# Antibody substitutions against UPF0250 protein M5M_07085

The target is UPF0250 protein M5M_07085 from Gammaproteobacteria: MSNQEPPKIEFPCENYPVKIMGDAGDELHALVVEVMERHVDGFHTGLISVRDSSKGRFQSLTVMITATGEDQLQAIFQDLKKNPVVRMVL

The starting antibody Fv, with heavy (HC) and light (LC) chains each numbered sequentially: VH: EVQLVQSGAEVKKPGSSVKVSCKASGYTFSDYDLSWVRQAPGQGLEWMGEINILAGKTYYAQKFQGRVTITADESTSTAYMELSSLRSEDTAVYYCARLHEWGPYYFAYWGQGTLVTVSS VL: NFMLTQPHSVSESPGKTVTISCTRSSGSIDKDYVQWYQQRPGSAPTTVIYRASYRLSGVPDRFSGSIDSSSNSASLTISGLKTEDEADYYCQSFDTDTFDYVFGGGTKLTVL

Folding the sequences together gives this model.
């Protein structure tokens, strides 16, 4: 079987969605803002969209960014995953 | 090169437990979650749960809650899945799997699978 | 959890086109990303499509993925069918209410 890799993305990649799922509440939102401000030029909170789970315990935050490289994306994912409020980053 | 190498096949009796290992190499073990997915003969893939090693949290599919335990040993870069109270319908190939680094929508890396046979 | 329903089997002749459907039972198919995996007997699955329509490197361009919002389904289409395409195919999504990965039941593709 061949090694599985996505096709190369041309960077910068506009309108790249980062989806963060975790415990609903202010801590998740604050973490996402902090991480995006650190890694994403031109970030503002208007780029975040929020979807609650049907029972309200969890939230999904989607941030549309201009992705500048694979190293940036990896850094974003790792910084988010460090905090236990985050269940999944997609 | 990311590799996930699993322990060998097991034959178990109903009511016992099995513990399958998954040794990771080629990346920083604690940086990525590991999932367990099983496949009964002639059947589809079924997600069992995962461990977020960095955060020290585990998540289990509802079907397996109470019977499955997922752990990790950072010193050996090895994850474990233990399934208790085995029944014949637990006969399956068990895979560990990891998401891709920067496009984590899909399981990019899979272990070779471990056949667990549950028979009297 | 929602379910992802696939046909149990499909078959077609070499050179023809097949489409494998993946229908979501509740919530919108557009809500969460859909992946497609190929699995040959005795082997672990490999990814062919991610985010509904993006091919991984090394996947032939005769493989394509799409979404049909009106039928609440994703599709994997394989044109120019070859004997090496004979495999089981699974769709997969992530349930944001339960945080489970959900796989479709799988489709056995036979190339006659």
């Amino acid at each position: 079987m061949s090694n599985q890799e996505p096709p190369k993305i041309e960077f910068p990649c506009e309108n790249y969605p980062v989806k963060i799922m975790g415990d609903a509440g202010d801590e998740l939102h604050a973490l996402v803002v902090e991480v995006m401000e650190r890694h994403v030029d031109g970030f503002h909170t208007g780029l975040i969209s929020v979807r609650d789970s049907s029972k309200g315990r969890f939230q999904s935050l989607t941030v549309m960014i201009t992705a500048t490289g694979e190293d940036q994306l990896q850094a974003i994912f790792q910084d988010l995953k460090k905090n236990p409020v985050v269940r999944m980053v997609l | 090169e990311v590799q996930l190498v699993q322990s060998g096949a097991e034959v178990k009796k109903p009511g016992s437990s099995v513990k399958v290992s998954c040794k990771a190499s080629g990346y920083t073990f604690s940086d990525y979650d590991l999932s367990w997915v099983r496949q009964a003969p002639g059947q589809g893939l079924e997600w069992m749960g995962e461990i977020n090693i960095l955060a020290g949290k585990t998540y289990y599919a509802q079907k397996f809650q109470g019977r499955v335990t997922i752990t990790a040993d950072e010193s050996t870069s090895t994850a474990y899945m233990e399934l208790s109270s085995l029944r014949s319908e637990d006969t399956a190939v068990y895979y560990c799997a990891r998401l891709h680094e920067w496009g984590p929508y899909y399981f990019a890396y899979w272990g070779q699978g471990t056949l667990v046979t549950v028979s009297s | 959890n929602f379910m992802l329903t696939q046909p149990h089997s499909v078959s077609e002749s070499p050179g023809k086109t097949v489409t494998i459907s993946c229908t979501r039972s509740s919530g919108s198919i557009d809500k969460d990303y859909v992946q497609w995996y190929q699995q040959r007997p005795g082997s672990a699955p490999t990814t062919v499509i991610y985010r509904a329509s993006y091919r991984l490197s090394g996947v032939p361009d005769r493989f394509s993925g799409s979404i049909d919002s009106s039928s609440n389904s994703a599709s994997l289409t394989i044109s120019g069918l070859k004997t090496e395409d004979e495999a089981d195919y699974y769709c997969q999504s992530f349930d944001t209410d339960t945080f489970d990965y959900v796989f479709g039941g799988g489709t056995k593709l036979t190339v006659l």

Every structure and outcome here comes from computation rather than measurement.

## The basic patch

Candidate 1. LC Lys31 lies against target Arg51, with backbone hydrogen bonds to it and target Lys19. What does aspartate in place of Lys31 do?

Prediction: It ranks about level with the start, which remains the working design. Aspartate only grazes both residues, so its complementary charge probably goes unused.

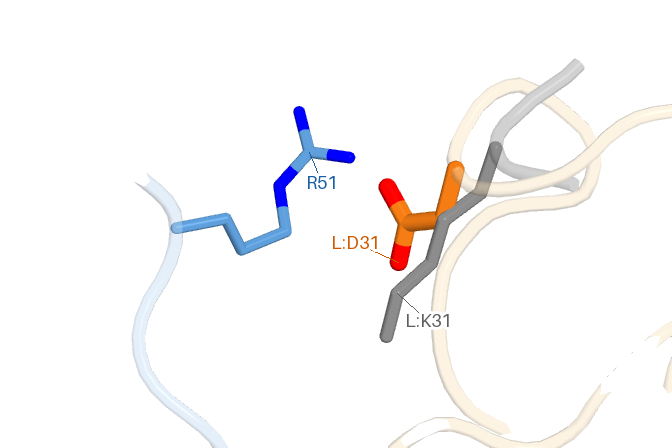
Aspartate (orange) in place of LC Lys31 (gray), with target Arg51 (blue). Each close-up shows one of several predicted models, with close polar atoms joined by dashes; the text counts only contacts that most of the models share.

Candidate 2. LC Asp32 forms salt bridges with target Lys19 and Arg51. How does valine in place of Asp32 fare?

Prediction: It is predicted to bind worse. Valine makes no lasting contact, and a backbone hydrogen bond between HC Trp102 and target Tyr16 disappears. The two positive side chains likely need an acidic partner here.

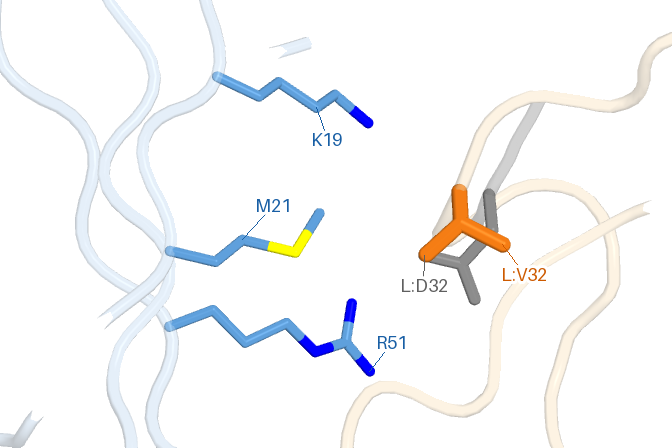
Valine in place of LC Asp32, with target Lys19, Met21 and Arg51.

## The helix and neighboring strand

Candidate 3. HC Asn52 brushes target Lys81 and Val86. HC Trp102 rests against target Pro6, Ile9, Glu70 and Leu73, besides bonding to Tyr16. What follows from aspartate in place of Asn52 and isoleucine in place of Trp102?

Prediction: The pair ranks worse. No reliable complex emerges, so contacts cannot explain why. Losing the broad indole ring is plausible, but neither substitution is isolated.

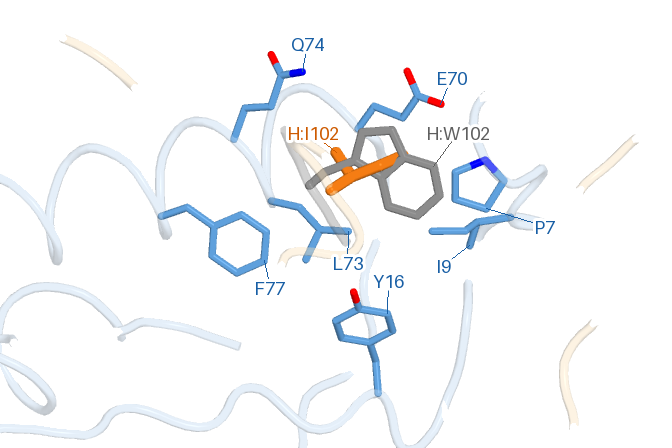
Isoleucine in place of HC Trp102, with target Pro7, Ile9, Tyr16, Glu70, Leu73, Gln74 and Phe77.

Candidate 4. HC Asn52 skims target Lys81 and Val86, as HC Tyr106 does target Glu5 and Pro6. What about isoleucine in place of Asn52 with phenylalanine in place of Tyr106?

Prediction: This is disfavored by the calculation. Isoleucine settles against target Lys81 and phenylalanine against target Pro7, gains that leave the decline unexplained.

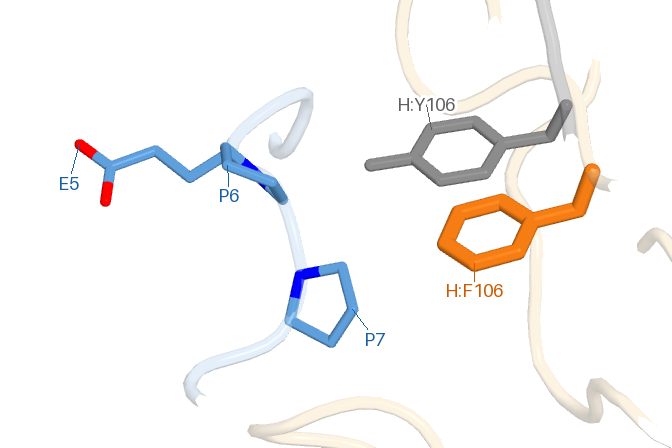
Phenylalanine in place of HC Tyr106, with target Glu5, Pro6 and Pro7.

Candidate 5. LC Phe94 covers target Met21, Met88 and Leu90. How does methionine in place of Phe94 compare?

Prediction: It scores below the working design. Methionine reaches the same residues, though LC Thr47 loses a backbone hydrogen bond to target Gln4. A rigid ring may fit this hydrophobic patch better than a flexible chain.

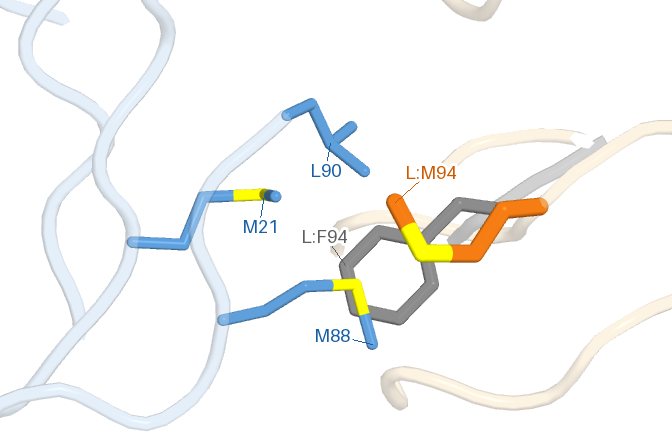
Methionine in place of LC Phe94, with target Met21, Met88 and Leu90.

Candidate 6. HC Tyr59 leans on target Arg87, and LC Arg51 just reaches target Pro17. What comes of aspartate in place of HC Tyr59 plus isoleucine in place of LC Arg51?

Prediction: The combination ranks far worse. Its modelled placement is too uncertain to interpret, and either substitution could be responsible.

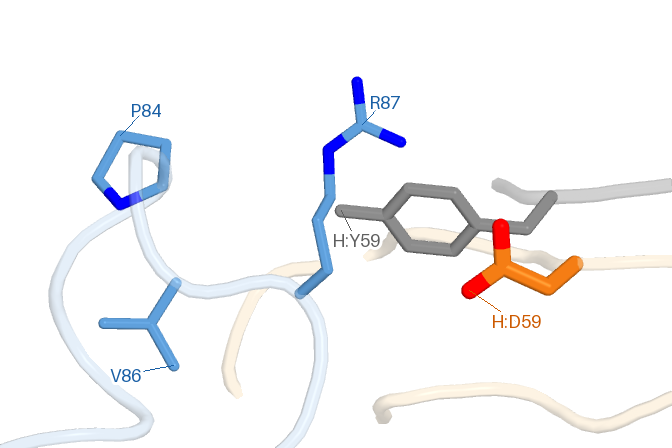
Aspartate in place of HC Tyr59, with target Pro84, Val86 and Arg87.

Candidate 7. HC Leu54 touches target Lys82. LC Phe99 contacts target Met21, Gly22, Phe58 and Arg87, with a backbone hydrogen bond to the last. What happens with glutamate in place of Leu54 and leucine in place of Phe99?

Prediction: The pair is predicted to bind far better, and both enter the working design. Leucine keeps all those contacts except Gly22, while glutamate has no stable partner. HC Tyr32 and Tyr105 gain hydrogen bonds to target Gln78 and Tyr16, respectively. HC Trp102 trades its Tyr16 bond for contact with target Phe11, and LC Phe94 leaves target Met21. The interface may settle more comfortably, but the credit cannot be divided.

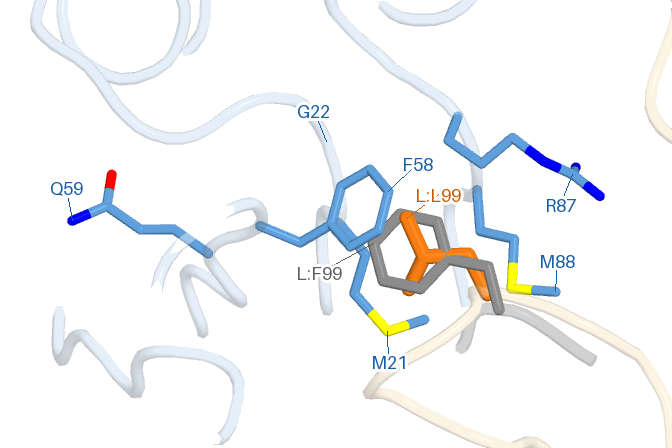
Leucine in place of LC Phe99, with target Met21, Gly22, Phe58, Gln59, Arg87 and Met88.

## The N-terminal segment and the sheet

Candidate 8. LC Ser57 sits against target Glu5 and Pro6, hydrogen bonding to the latter's backbone. What does tryptophan in place of Ser57 do?

Prediction: The ranking hardly moves, so serine stays. Tryptophan contacts target Pro6 and Lys8 and bonds to the backbones of Pro6 and Pro7. This position seems to tolerate bulk without profiting from it.

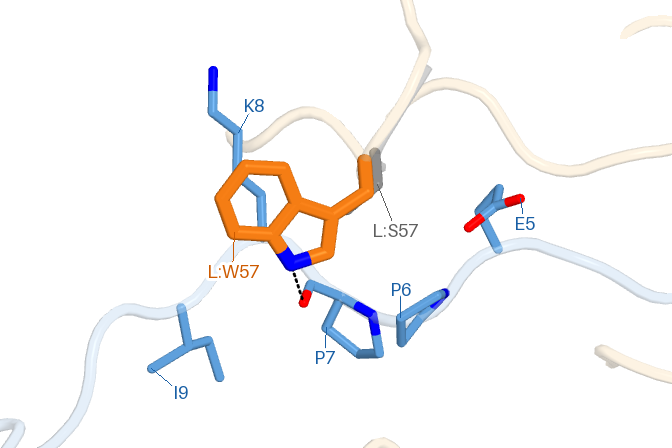
Tryptophan in place of LC Ser57, with target Glu5 through Ile9.

Candidate 9. LC Arg51 now rests on target Pro17. How does tyrosine in place of this arginine fare?

Prediction: It is computed to be strongly unfavorable. Tyrosine finds no consistent contact, and the heavy chain's contacts shift, with some gained but the bond from HC Tyr32 to target Gln78 among those lost. Arginine's reach or charge may help position the antibody.

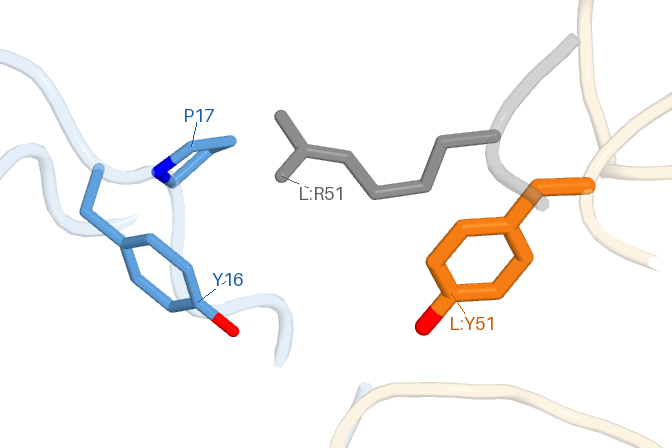
Tyrosine in place of LC Arg51, with target Tyr16 and Pro17.

Candidate 10. HC Glu50 forms a salt bridge with target Arg87. What follows from glycine in place of Glu50?

Prediction: It scores about the same and is not kept. The bridge vanishes, while HC Tyr32 gains contact with target Phe77 and Gln78. Either the bridge contributes little or other contacts compensate.

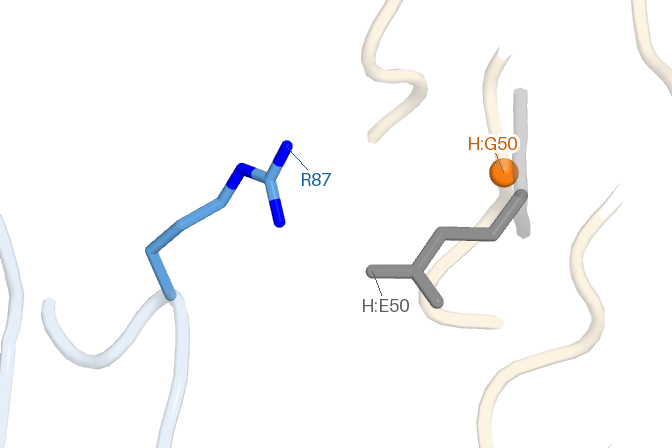
Glycine in place of HC Glu50, with target Arg87.

Candidate 11. LC Arg55 grazes target Lys8, and LC Phe94 covers target Met88 and Leu90. What about methionine in place of Arg55 with leucine in place of Phe94?

Prediction: Together they rank worse. Leucine keeps both partners, and methionine bonds backbone to backbone with target Lys8. However, HC Trp102 leaves target Phe11 and Phe77, and HC Tyr105 loses its bond to target Tyr16. Removing the ring may contribute, as candidate 5 suggests.

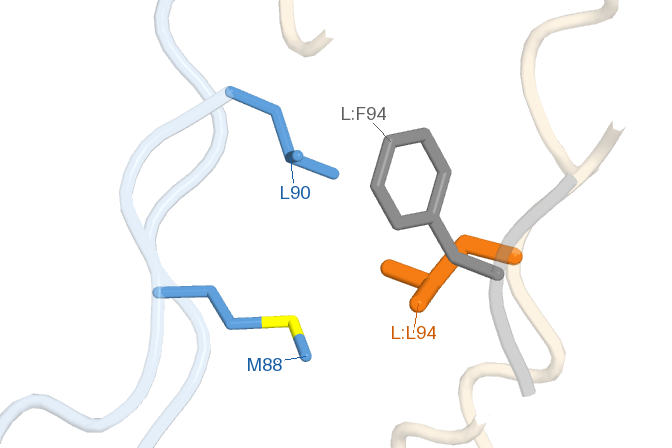
Leucine in place of LC Phe94, with target Met88 and Leu90.

Candidate 12. LC Leu56 lies against target Gln4. How does histidine in place of Leu56 compare?

Prediction: The calculation disfavors it. Histidine touches target Glu5, Pro6 and Pro7 and bonds to the Glu5 backbone. Meanwhile LC Ser57 loses a backbone bond to target Pro6, and LC Asp97 stops packing against target Ser54. These losses may outweigh the gains.

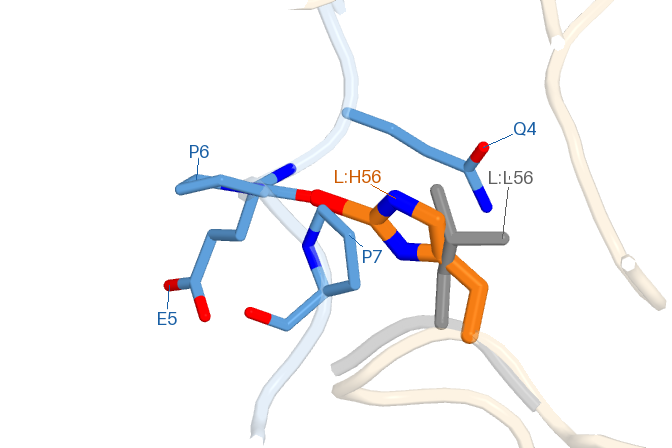
Histidine in place of LC Leu56, with target Gln4 through Pro7.

## Between the N-terminal segment and the helix

Candidate 13. HC Trp102 nestles among target Pro6, Pro7, Ile9, Phe11, Glu70, Leu73, Gln74 and Phe77, while LC Phe94 meets target Met88 and Leu90. What comes of histidine in place of Trp102 and leucine in place of Phe94?

Prediction: This scores far below the working design. Histidine makes only a hydrogen bond to target Glu70, and leucine retains only target Met88. A smaller, polar ring probably cannot fill tryptophan's largely hydrophobic site, though both substitutions may contribute.

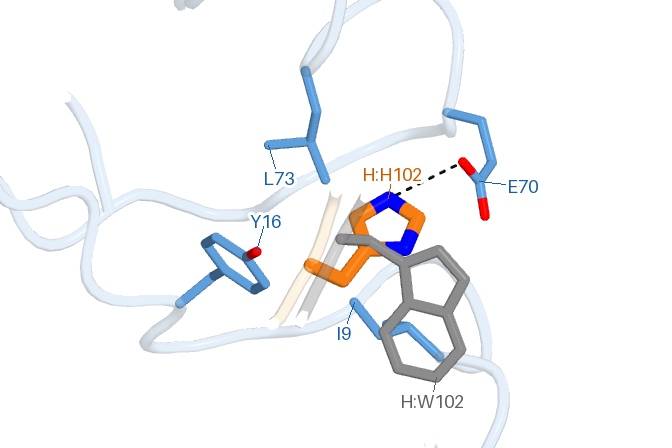
Histidine in place of HC Trp102, the earlier binder overlaid on the new pose, with target Ile9, Tyr16, Glu70 and Leu73.

Candidate 14. HC Gly103 lightly touches target Pro7 and Phe77. What does leucine in place of Gly103 do?

Prediction: It is computed to be favorable and joins the working design. Leucine takes over contact with target Pro7 from HC His100 and Trp102. HC Asn52 gains a bond to the target Lys81 backbone and HC Glu54 meets target Lys82, while LC Arg51 leaves target Pro17. The added hydrophobic side chain likely suits the Pro7 ring.

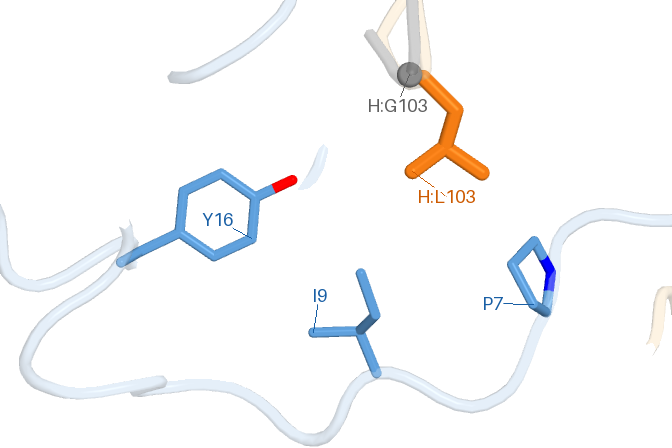
Leucine in place of HC Gly103, with target Pro7, Ile9 and Tyr16.

Candidate 15. LC Tyr50, a framework residue, rests on target Pro7, which LC Arg55 only brushes. What happens with arginine in place of Tyr50 and threonine in place of Arg55?

Prediction: The pair is predicted to bind far worse. Arginine contacts target Ile9 instead, and threonine skims target Lys8. HC Pro104 leaves target Leu90, and HC Tyr105 loses its bond to target Tyr16. Aromatic rings pack well on proline, so losing tyrosine is a plausible but unisolated cause.

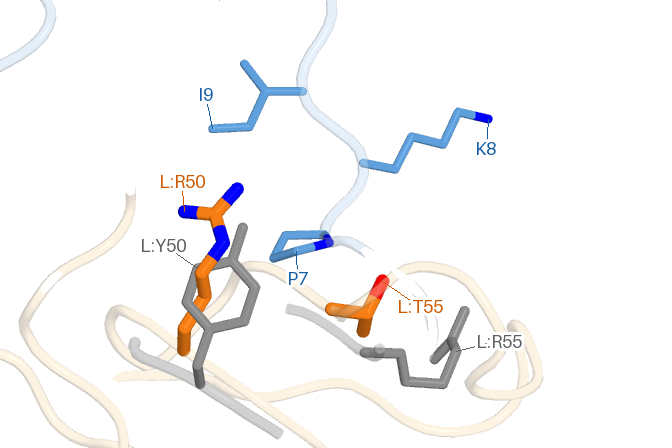
Arginine in place of LC Tyr50 and threonine in place of LC Arg55, with target Pro7, Lys8 and Ile9.

## The whole interface

The best design ranks far better than the start, with a confidently modelled interface. It carries glutamate in place of HC Leu54 and leucine in place of both HC Gly103 and LC Phe99: VH: EVQLVQSGAEVKKPGSSVKVSCKASGYTFSDYDLSWVRQAPGQGLEWMGEINIEAGKTYYAQKFQGRVTITADESTSTAYMELSSLRSEDTAVYYCARLHEWLPYYFAYWGQGTLVTVSS VL: NFMLTQPHSVSESPGKTVTISCTRSSGSIDKDYVQWYQQRPGSAPTTVIYRASYRLSGVPDRFSGSIDSSSNSASLTISGLKTEDEADYYCQSFDTDTLDYVFGGGTKLTVL

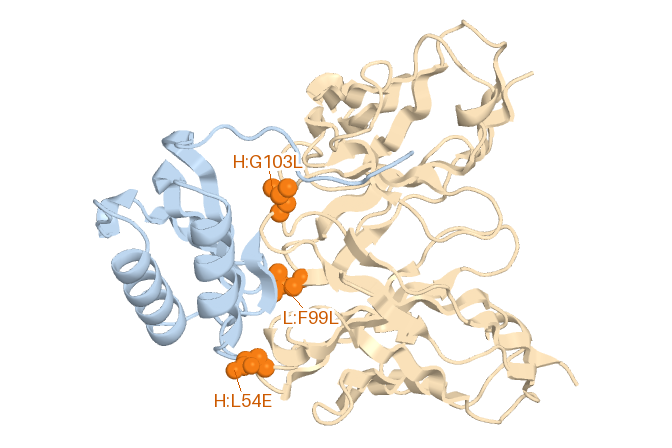
The final complex, target pale blue and binder pale orange, with substituted side chains as orange spheres.

The predictions favor hydrophobic coverage of two regions. Between the target's N-terminal segment and helix, they favor leucine at HC 103 and, judging from paired substitutions, large aromatics at HC 102 and LC 50. On the sheet around target Met21, Met88 and Leu90, they favor phenylalanine at LC 94, and leucine at LC 99 when accompanied by HC Glu54.

Around these regions, they favor an acid at LC 32, arginine at LC 51 and leucine at LC 56, although the first two make no steady contact in the final model. LC 31, LC 57 and HC 50 each tolerate the one substitution tried.

The calculations argue against shrinking HC Trp102 or LC Phe94, neutralizing LC Asp32, and judging a substitution by its own new contacts while overlooking those lost elsewhere.